# Shaping a nanobody against a helix-hairpin-helix protein

The target is a protein from Myxococcia containing a class 1 helix-hairpin-helix DNA-binding motif; the sequence used here may be just one domain of it. The binding site spans a helical surface and an adjoining loop.

Target sequence: MKRLFVHLLLAMSALQALPAGAVDGRVGLLDQGPPSVTQDPRININQAPPEELVKLPGIGPSRAEAIVAEREKRRFRRIEDIIRVPGIGRKTFGRIRHSIRVR

Starting nanobody sequence: QVQLAESGGGLVQAGGSLRLSCAASGRSIENYIMGWFRQAPGKERDFVAGIIMRSGSTYYADSVKGRFTITRDNYKNTLYLQMDSLKPEDTAVYYCKGSNLGRSPSESDPVWGQGTLVTVSS

Predicted structure:
Amino acid sequence: MKRLFVHLLLAMSALQALPAGAVDGRVGLLDQGPPSVTQDPRININQAPPEELVKLPGIGPSRAEAIVAEREKRRFRRIEDIIRVPGIGRKTFGRIRHSIRVR
Amino acid sequence: QVQLAESGGGLVQAGGSLRLSCAASGRSIENYIMGWFRQAPGKERDFVAGIIMRSGSTYYADSVKGRFTITRDNYKNTLYLQMDSLKPEDTAVYYCKGSNLGRSPSESDPVWGQGTLVTVSS
Repeated sequence: MKRLFVHLLLAMSALQALPAGAVDGRVGLLDQGPPSVTQDPRININQAPPEELVKLPGIGPSRAEAIVAEREKRRFRRIEDIIRVPGIGRKTFGRIRHSIRVR
Repeated sequence: QVQLAESGGGLVQAGGSLRLSCAASGRSIENYIMGWFRQAPGKERDFVAGIIMRSGSTYYADSVKGRFTITRDNYKNTLYLQMDSLKPEDTAVYYCKGSNLGRSPSESDPVWGQGTLVTVSS
């Protein structure tokens, strides 16, 4: 009986060595996936690759590369700063403003 | 992990030329945006030139357009900066920078070289 408890506790401990997150996303504290942008649907304009940036309305391959080049020169501090990118004006910003973030 | 090493700095007269090199090691930089930055004494580090390695698209600060040329050698995993028509205002420590445009935000953290000093005398 005591050996059974020790084996059971070790098995439960090993099983609970973080696979308590084995149930996908629905069990209590398991909503704490990696702290991060993975839970945020908005595109981070300081980090996203060109392949993600082209998903934004009005942002083709040329504008996506211009975003990457511009953020390399100086990071965007606010989402409005994207207007400084050649080919991105107030109209395009209005279309994307709710889909982008800087952090 | 990518490591960057600059070379080619030195003393040159105004109007002269230098070629800087940035050798990358550790892994391929084909998915990177690579660039040159410079820092003059008492000033912040400023962008000079950049290249998106996959597309080959190049970008320049206004102050160096027409005088500086950024190029790459994929075989040597190396980035170059050809600096022509040098001015005393170009005197600075030049740094190579790489940022991975890959899959993960943590992999997008920039990597910097150690810097190479360029002195342009009048």

Every structure and binding effect described here is computed, and none is measured. Residues are numbered sequentially along each chain, without an antibody numbering scheme. Each design mutates the baseline, meaning the best nanobody so far, and is compared with it.

## Design 1: Ile52Lys + Gly102Tyr + Pro105Leu

The nanobody's Ile52, in CDR2, packs against the target's Glu65. In CDR3, Gly102 and Pro105 only graze the target's Pro49 and Gln47, respectively.

Predicted binding is much weaker, and the baseline stands. No reliable binding pose emerges. Lysine might have paired with the glutamate, but added charge or bulk may disturb the fit; any of the three mutations could be responsible.

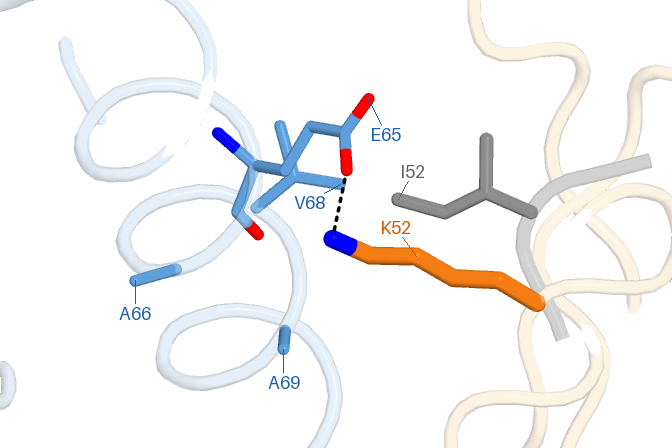
Ile52Lys near Glu65, Ala66, Val68 and Ala69, with the old side chain gray, the new one orange and target residues blue. Dashes in these pictures mark polar contacts in a single prediction; the description keeps to bonds found in a majority of the models.

## Design 2: Leu101Met

Leu101, in CDR3, rests against the target's Val68.

This mutation causes a large predicted loss and is dropped. The model cannot place the variant with confidence. Methionine is also hydrophobic, so its longer, unbranched shape may be the difficulty.

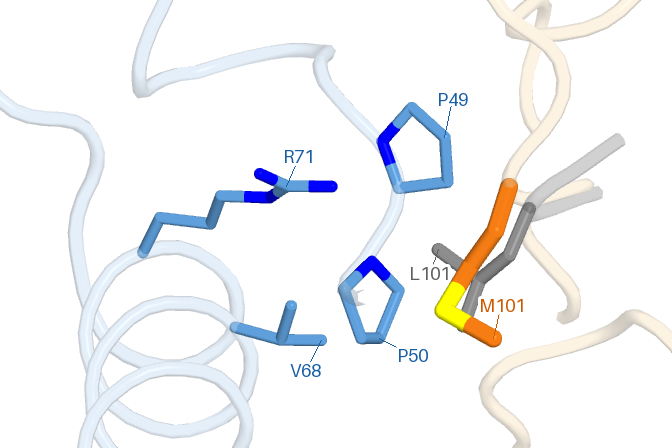
Leu101Met, laid onto the baseline pose, near the target's Pro49, Pro50, Val68 and Arg71.

## Design 3: Gly102Ala + Arg103Val

Gly102 brushes the target's Pro49, while its CDR3 neighbor Arg103 has no consistent partner.

Predicted affinity is essentially unchanged, so the baseline stays. Neither new side chain holds a contact, although the nanobody's Pro105 now packs against the target's Gln47. These positions seem to contribute little in this setting.

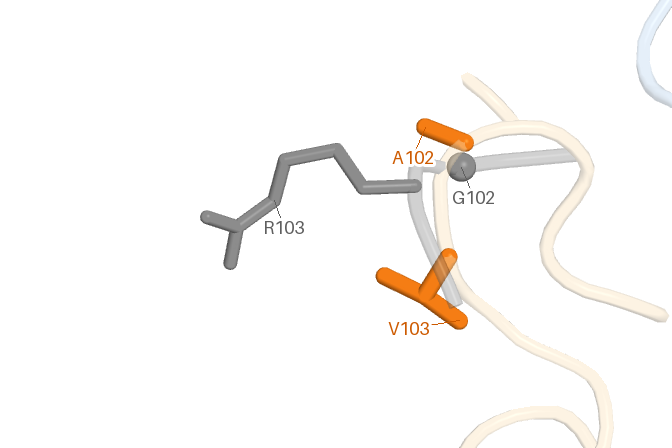
Gly102Ala + Arg103Val, with the old nanobody laid onto the new pose and no target residue close enough to draw.

## Design 4: Lys97Ser

Lys97, at the base of CDR3, lies against the target's Glu72 and forms a salt bridge with it.

The mutation is expected to hurt badly and is not kept. No dependable pose is found. Serine is short and neutral, so losing the charge pair is the likely cause.

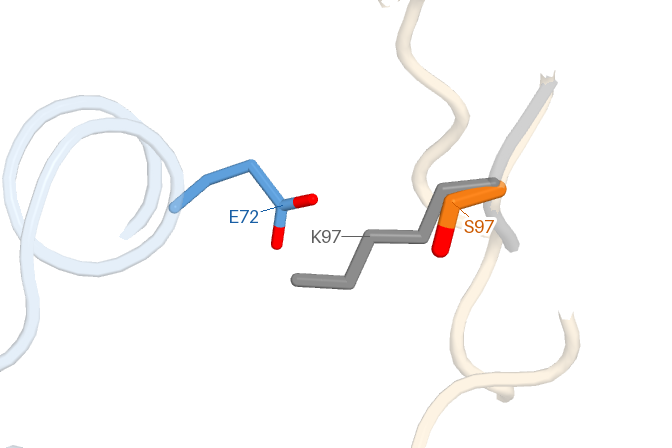
Lys97Ser, laid onto the baseline pose, beside the target's Glu72.

## Design 5: Ser99Arg

Ser99, also in CDR3, only just reaches the target's Glu72.

The design comes out far ahead in the prediction and becomes the baseline. Arg99 packs against Glu72 and joins Lys97 in salt bridging to it. Arginine's reach and positive charge apparently outweigh any repulsion from the target's nearby Arg75.

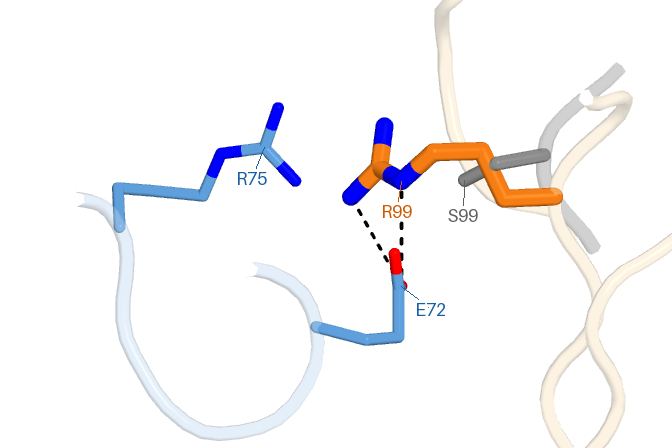
Ser99Arg with the target's Glu72 and Arg75.

## Design 6: Leu101Ile + Pro105Thr

Leu101 packs against the target's Val68. In this baseline, Pro105 has no lasting contact.

Predicted binding is stronger, and both mutations are carried forward. Ile101 touches the target's Pro50 as well as Val68, and Thr105 settles against its Pro49. The nanobody's Ile33 also gains contact with the target's Ala69. Better nonpolar packing is a plausible explanation, though the mutations' shares cannot be separated.

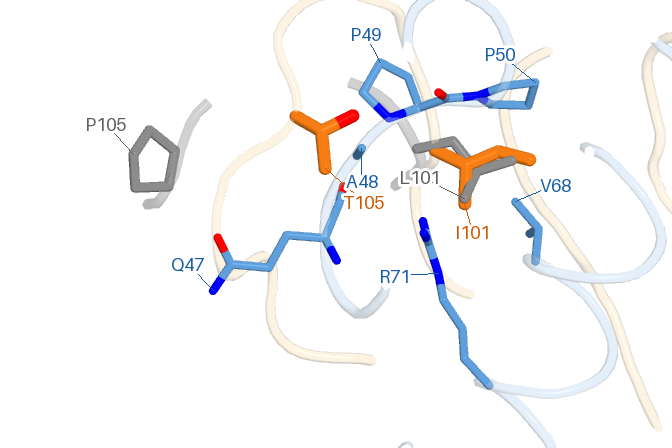
Leu101Ile + Pro105Thr near the target's Gln47, Ala48, Pro49, Pro50, Val68 and Arg71.

## Design 7: Glu30Asp + Gly102Ala + Arg103Val

Glu30, in CDR1, makes no regular contact. Gly102 grazes the target's Pro49, and Arg103 now grazes its Pro49 and Glu51.

The result is a predicted gain, and all three mutations enter the baseline. Asp30 has no partner, while Ala102 and Val103 touch the target only lightly. Elsewhere, Thr105 gains a hydrogen bond to the backbone of the target's Asn46 and a backbone-to-backbone bond with its Gln47. Arg99 also no longer lies close to the target's Arg75.

The benefit may therefore come indirectly, from how CDR3 sits. The same CDR3 pair made no difference in design 3, so either the intervening changes or Asp30 may matter.

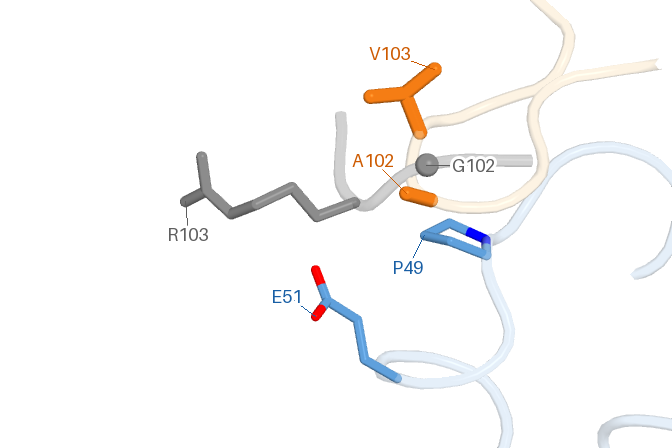
Gly102Ala + Arg103Val near the target's Pro49 and Glu51.

## Design 8: Ile52Val + Arg99Lys

Ile52 packs against the target's Glu65, and Arg99 forms its salt bridge with the target's Glu72.

Predicted affinity is much lower, leaving the baseline in place. Val52 still contacts Glu65, but Lys99 scarcely reaches Glu72, and Thr105 loses its bond to the target's Asn46. Positive charge alone seems insufficient at position 99, although the smaller valine may also contribute.

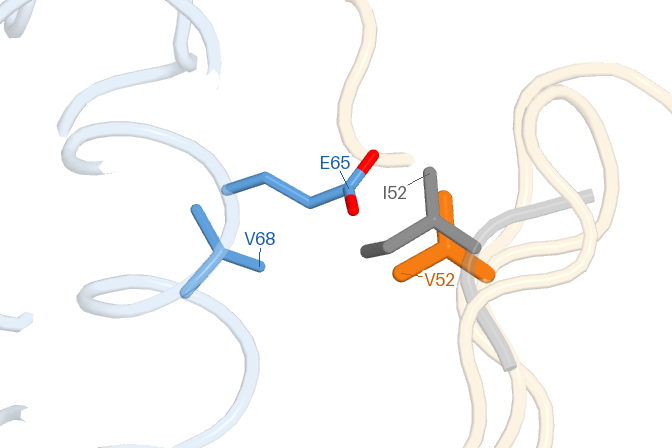
Ile52Val beside the target's Glu65 and Val68.

## Design 9: Ile52Leu + Ser55Leu + Ser106Arg

In CDR2, Ile52 packs against the target's Glu65 and Ser55 donates a hydrogen bond to it. Ser106, in CDR3, skims the target's Gln47.

This design falls far behind in the prediction and is set aside. Both leucines rest against Glu65, but neither side chain can hydrogen bond. Arg106 finds no stable partner, and the nanobody's Tyr59 loses contact with the target's Ala66. Replacing a hydroxyl with hydrocarbon beside a carboxylate probably explains part of the loss.

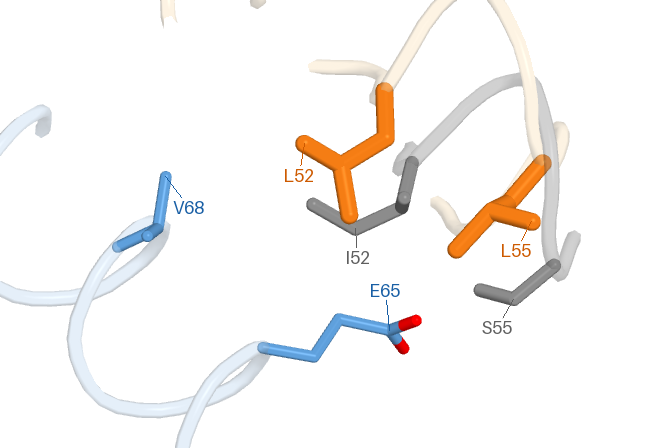
Ile52Leu + Ser55Leu beside the target's Glu65 and Val68.

## Design 10: Arg99Ser + Ile101Leu

These mutations restore starting residues. Arg99 pairs with the target's Glu72, and Ile101 covers its Pro50 and Val68.

A large predicted loss follows, so the baseline is retained. Ser99 forms no salt bridge, while Leu101 keeps both nonpolar partners. The nanobody's Ile33, Tyr59 and Thr105 lose contact with the target's Ala69, Ala66 and Asn46, respectively. Given design 5, removing arginine is probably the main cause.

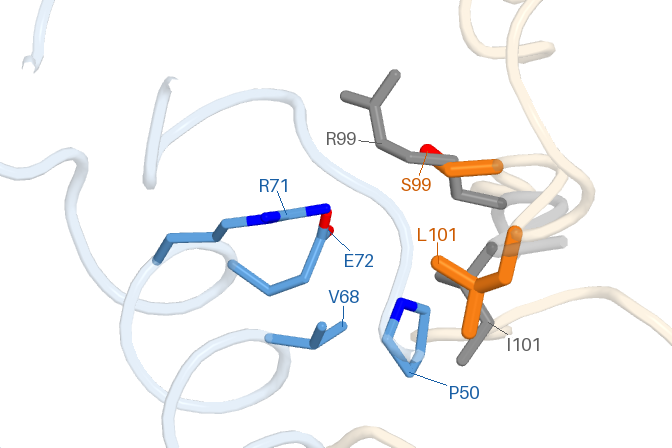
Arg99Ser + Ile101Leu near the target's Pro50, Val68, Arg71 and Glu72.

## Design 11: Ser104Pro + Asp109Leu

In CDR3, Ser104 lightly touches the target's Gln47 and Pro49, and Asp109 has no settled contact.

Predicted binding is about the same, and neither mutation is adopted. Pro104 packs against Pro49, while Leu109 remains unengaged. Thr105 and Ser106 gain hydrogen bonds to the target's Gln47, and Thr105 also bonds to its Arg71. The contacts do not explain the lack of improvement.

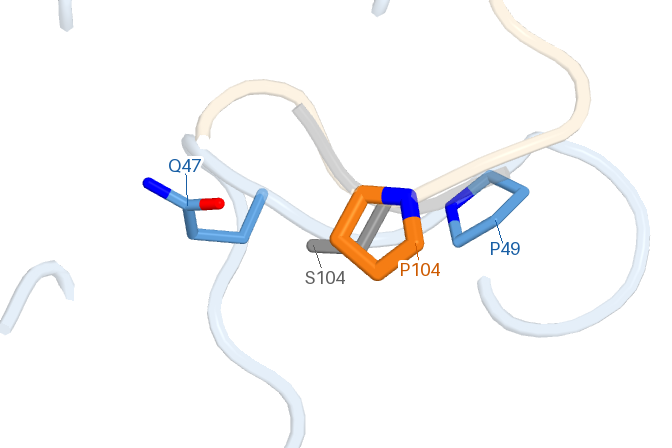
Ser104Pro beside the target's Gln47 and Pro49.

## Design 12: Ser55Arg + Glu107Pro

Ser55 hydrogen bonds to the target's Glu65. Glu107, in CDR3, has no persistent partner.

The pair is expected to hurt, and the baseline is unchanged. Arg55 forms a salt bridge with Glu65 and Pro107 packs against the target's Gln47, but the pose shifts. Val103 gains packing against the target's Pro49 and Glu51, while Thr105 loses its hold on the target's Asn46 and Gln47. The new contacts apparently fail to repay that disruption.

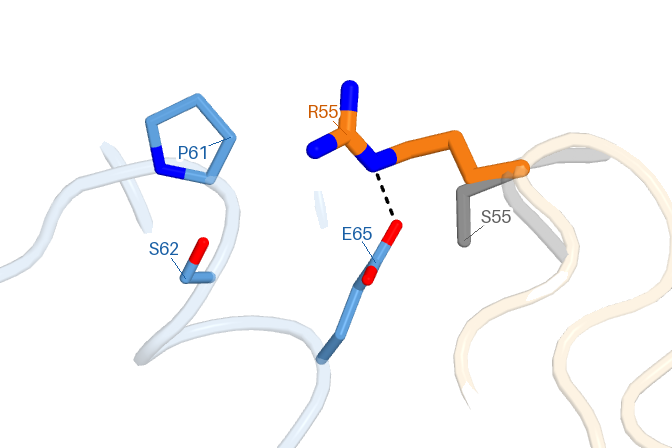
Ser55Arg near the target's Pro61, Ser62 and Glu65, with the old nanobody laid onto the new pose.

## Design 13: Ser55Val + Ser57Asp + Thr105Gln

Ser55 and Ser57, both in CDR2, hydrogen bond to the target's Glu65. Thr105 bonds to the backbone of the target's Asn46 and Gln47 and packs against the latter.

Predicted affinity drops sharply, and the mutations are discarded. Val55 hardly touches Glu65, Asp57 brings a negative charge close to it, and Tyr59 loses the target's Ala66. Gln105 preserves threonine's contacts and adds packing and a hydrogen bond with the target's Arg71. The damage therefore probably lies in CDR2.

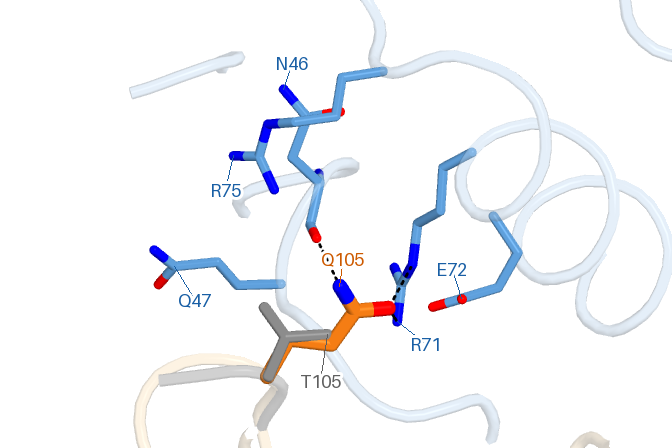
Thr105Gln among the target's Asn46, Gln47, Arg71, Glu72 and Arg75.

## Design 14: Ile52Leu + Tyr59Met

Ile52 rests against the target's Glu65, and Tyr59, also in CDR2, covers its Ala66 and Ala69.

Binding is predicted to be far weaker, so neither change is kept. Leu52 retains Glu65, but of the alanines Met59 reaches only Ala69. Ser104 gains a hydrogen bond to the backbone of the target's Gln47. A broad ring may cover the small alanines better than methionine does, though Leu52 could share responsibility.

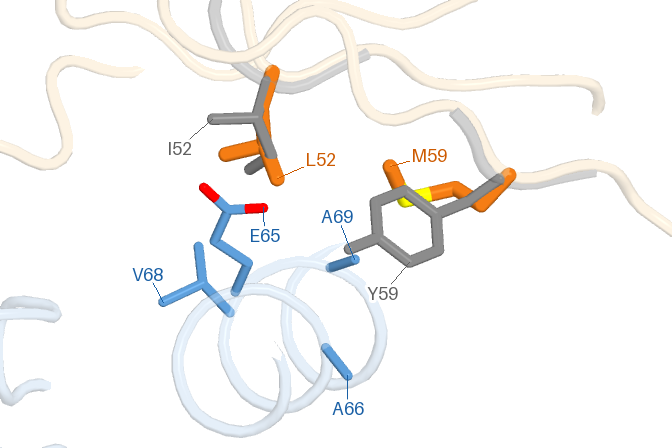
Ile52Leu + Tyr59Met beside the target's Glu65, Ala66, Val68 and Ala69.

## Design 15: Ser104Lys

Ser104 makes only glancing contact with the target's Gln47 and Pro49.

The prediction shows no appreciable change, and the baseline remains. Lys104 touches the same residues just as lightly, while Thr105 and Ser106 gain hydrogen bonds to the target's Arg71 and Gln47, respectively. Together with design 11, this suggests a tolerant position at the interface's edge.

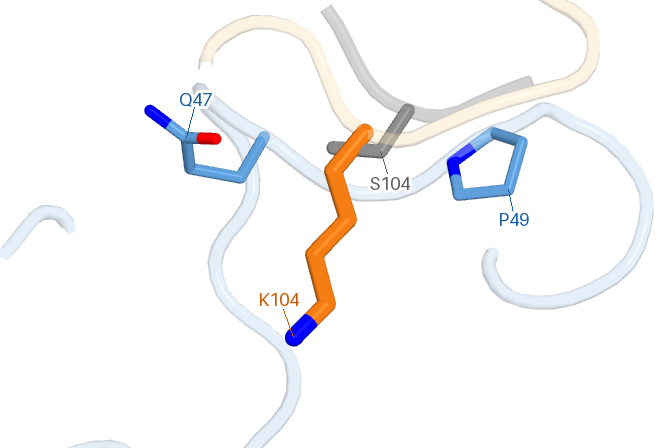
Ser104Lys beside the target's Gln47 and Pro49.

## Design 16: Ile101Val + Ser106Arg

Ile101 packs against the target's Pro50 and Val68, while Ser106 brushes its Gln47.

The design comes out far behind in the prediction and is not adopted. Val101 keeps Val68 but loses Pro50, and Arg106 packs against and hydrogen bonds to Gln47. Valine may be too short, but Ser106Arg also appears in design 9, so its own cost cannot be excluded.

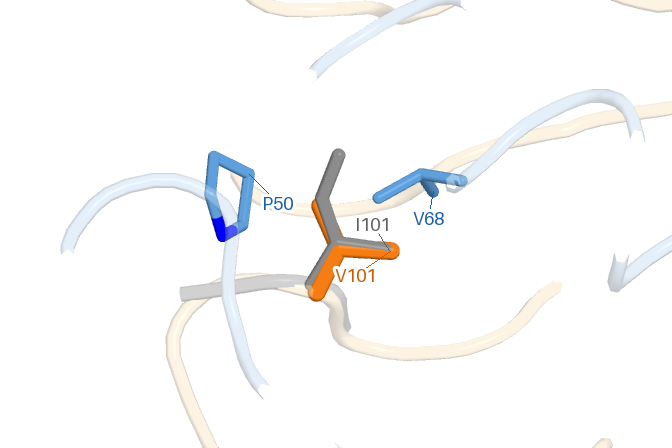
Ile101Val beside the target's Pro50 and Val68.

## The resulting nanobody

The best overall is design 7, carrying Glu30Asp + Ser99Arg + Leu101Ile + Gly102Ala + Arg103Val + Pro105Thr. Its interface is modelled with confidence, and its predicted binding is much stronger than that of the starting nanobody.

Final sequence: QVQLAESGGGLVQAGGSLRLSCAASGRSIDNYIMGWFRQAPGKERDFVAGIIMRSGSTYYADSVKGRFTITRDNYKNTLYLQMDSLKPEDTAVYYCKGRNIAVSTSESDPVWGQGTLVTVSS

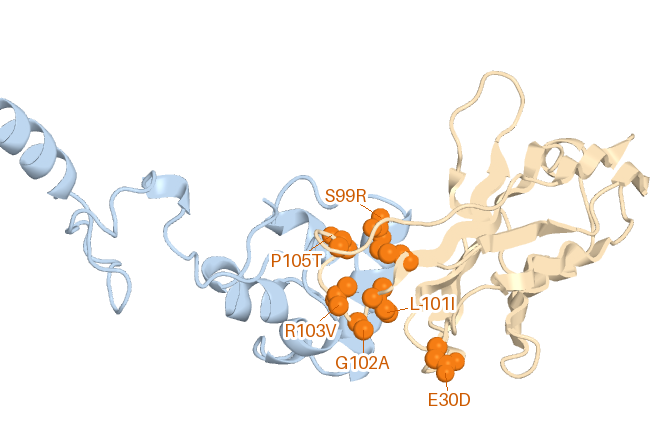
The whole final complex, with the target pale blue, the nanobody pale orange and side chains that differ from the start as orange spheres.

## What the target wants

The predictions most clearly favor Lys97 and Arg99 of the nanobody facing the target's Glu72. Serine fares poorly at either position, and lysine does not reproduce arginine's salt bridge at 99.

At the target's Glu65, they favor small hydrogen bond donors, Ser55 and Ser57, with Ile52 packed alongside. Every design altering these residues falls behind, although each carries several mutations. Nonpolar replacements for the serines, an acid at 57 and a long arginine at 55 are best avoided.

The target's nonpolar patches appear to need closely fitted shapes: Ile101 over Pro50 and Val68, and Tyr59 over Ala66 and Ala69. Methionine is disfavored at 101, and valine there is doubtful. Ile33 and the framework's Phe47 add packing against the target's helix, but remain untested.

Finally, the predictions favor keeping Thr105 against the backbone of the target's Asn46 and Gln47. Nearby position 104 tolerates varied side chains, but extra contacts around it bring no predicted gain.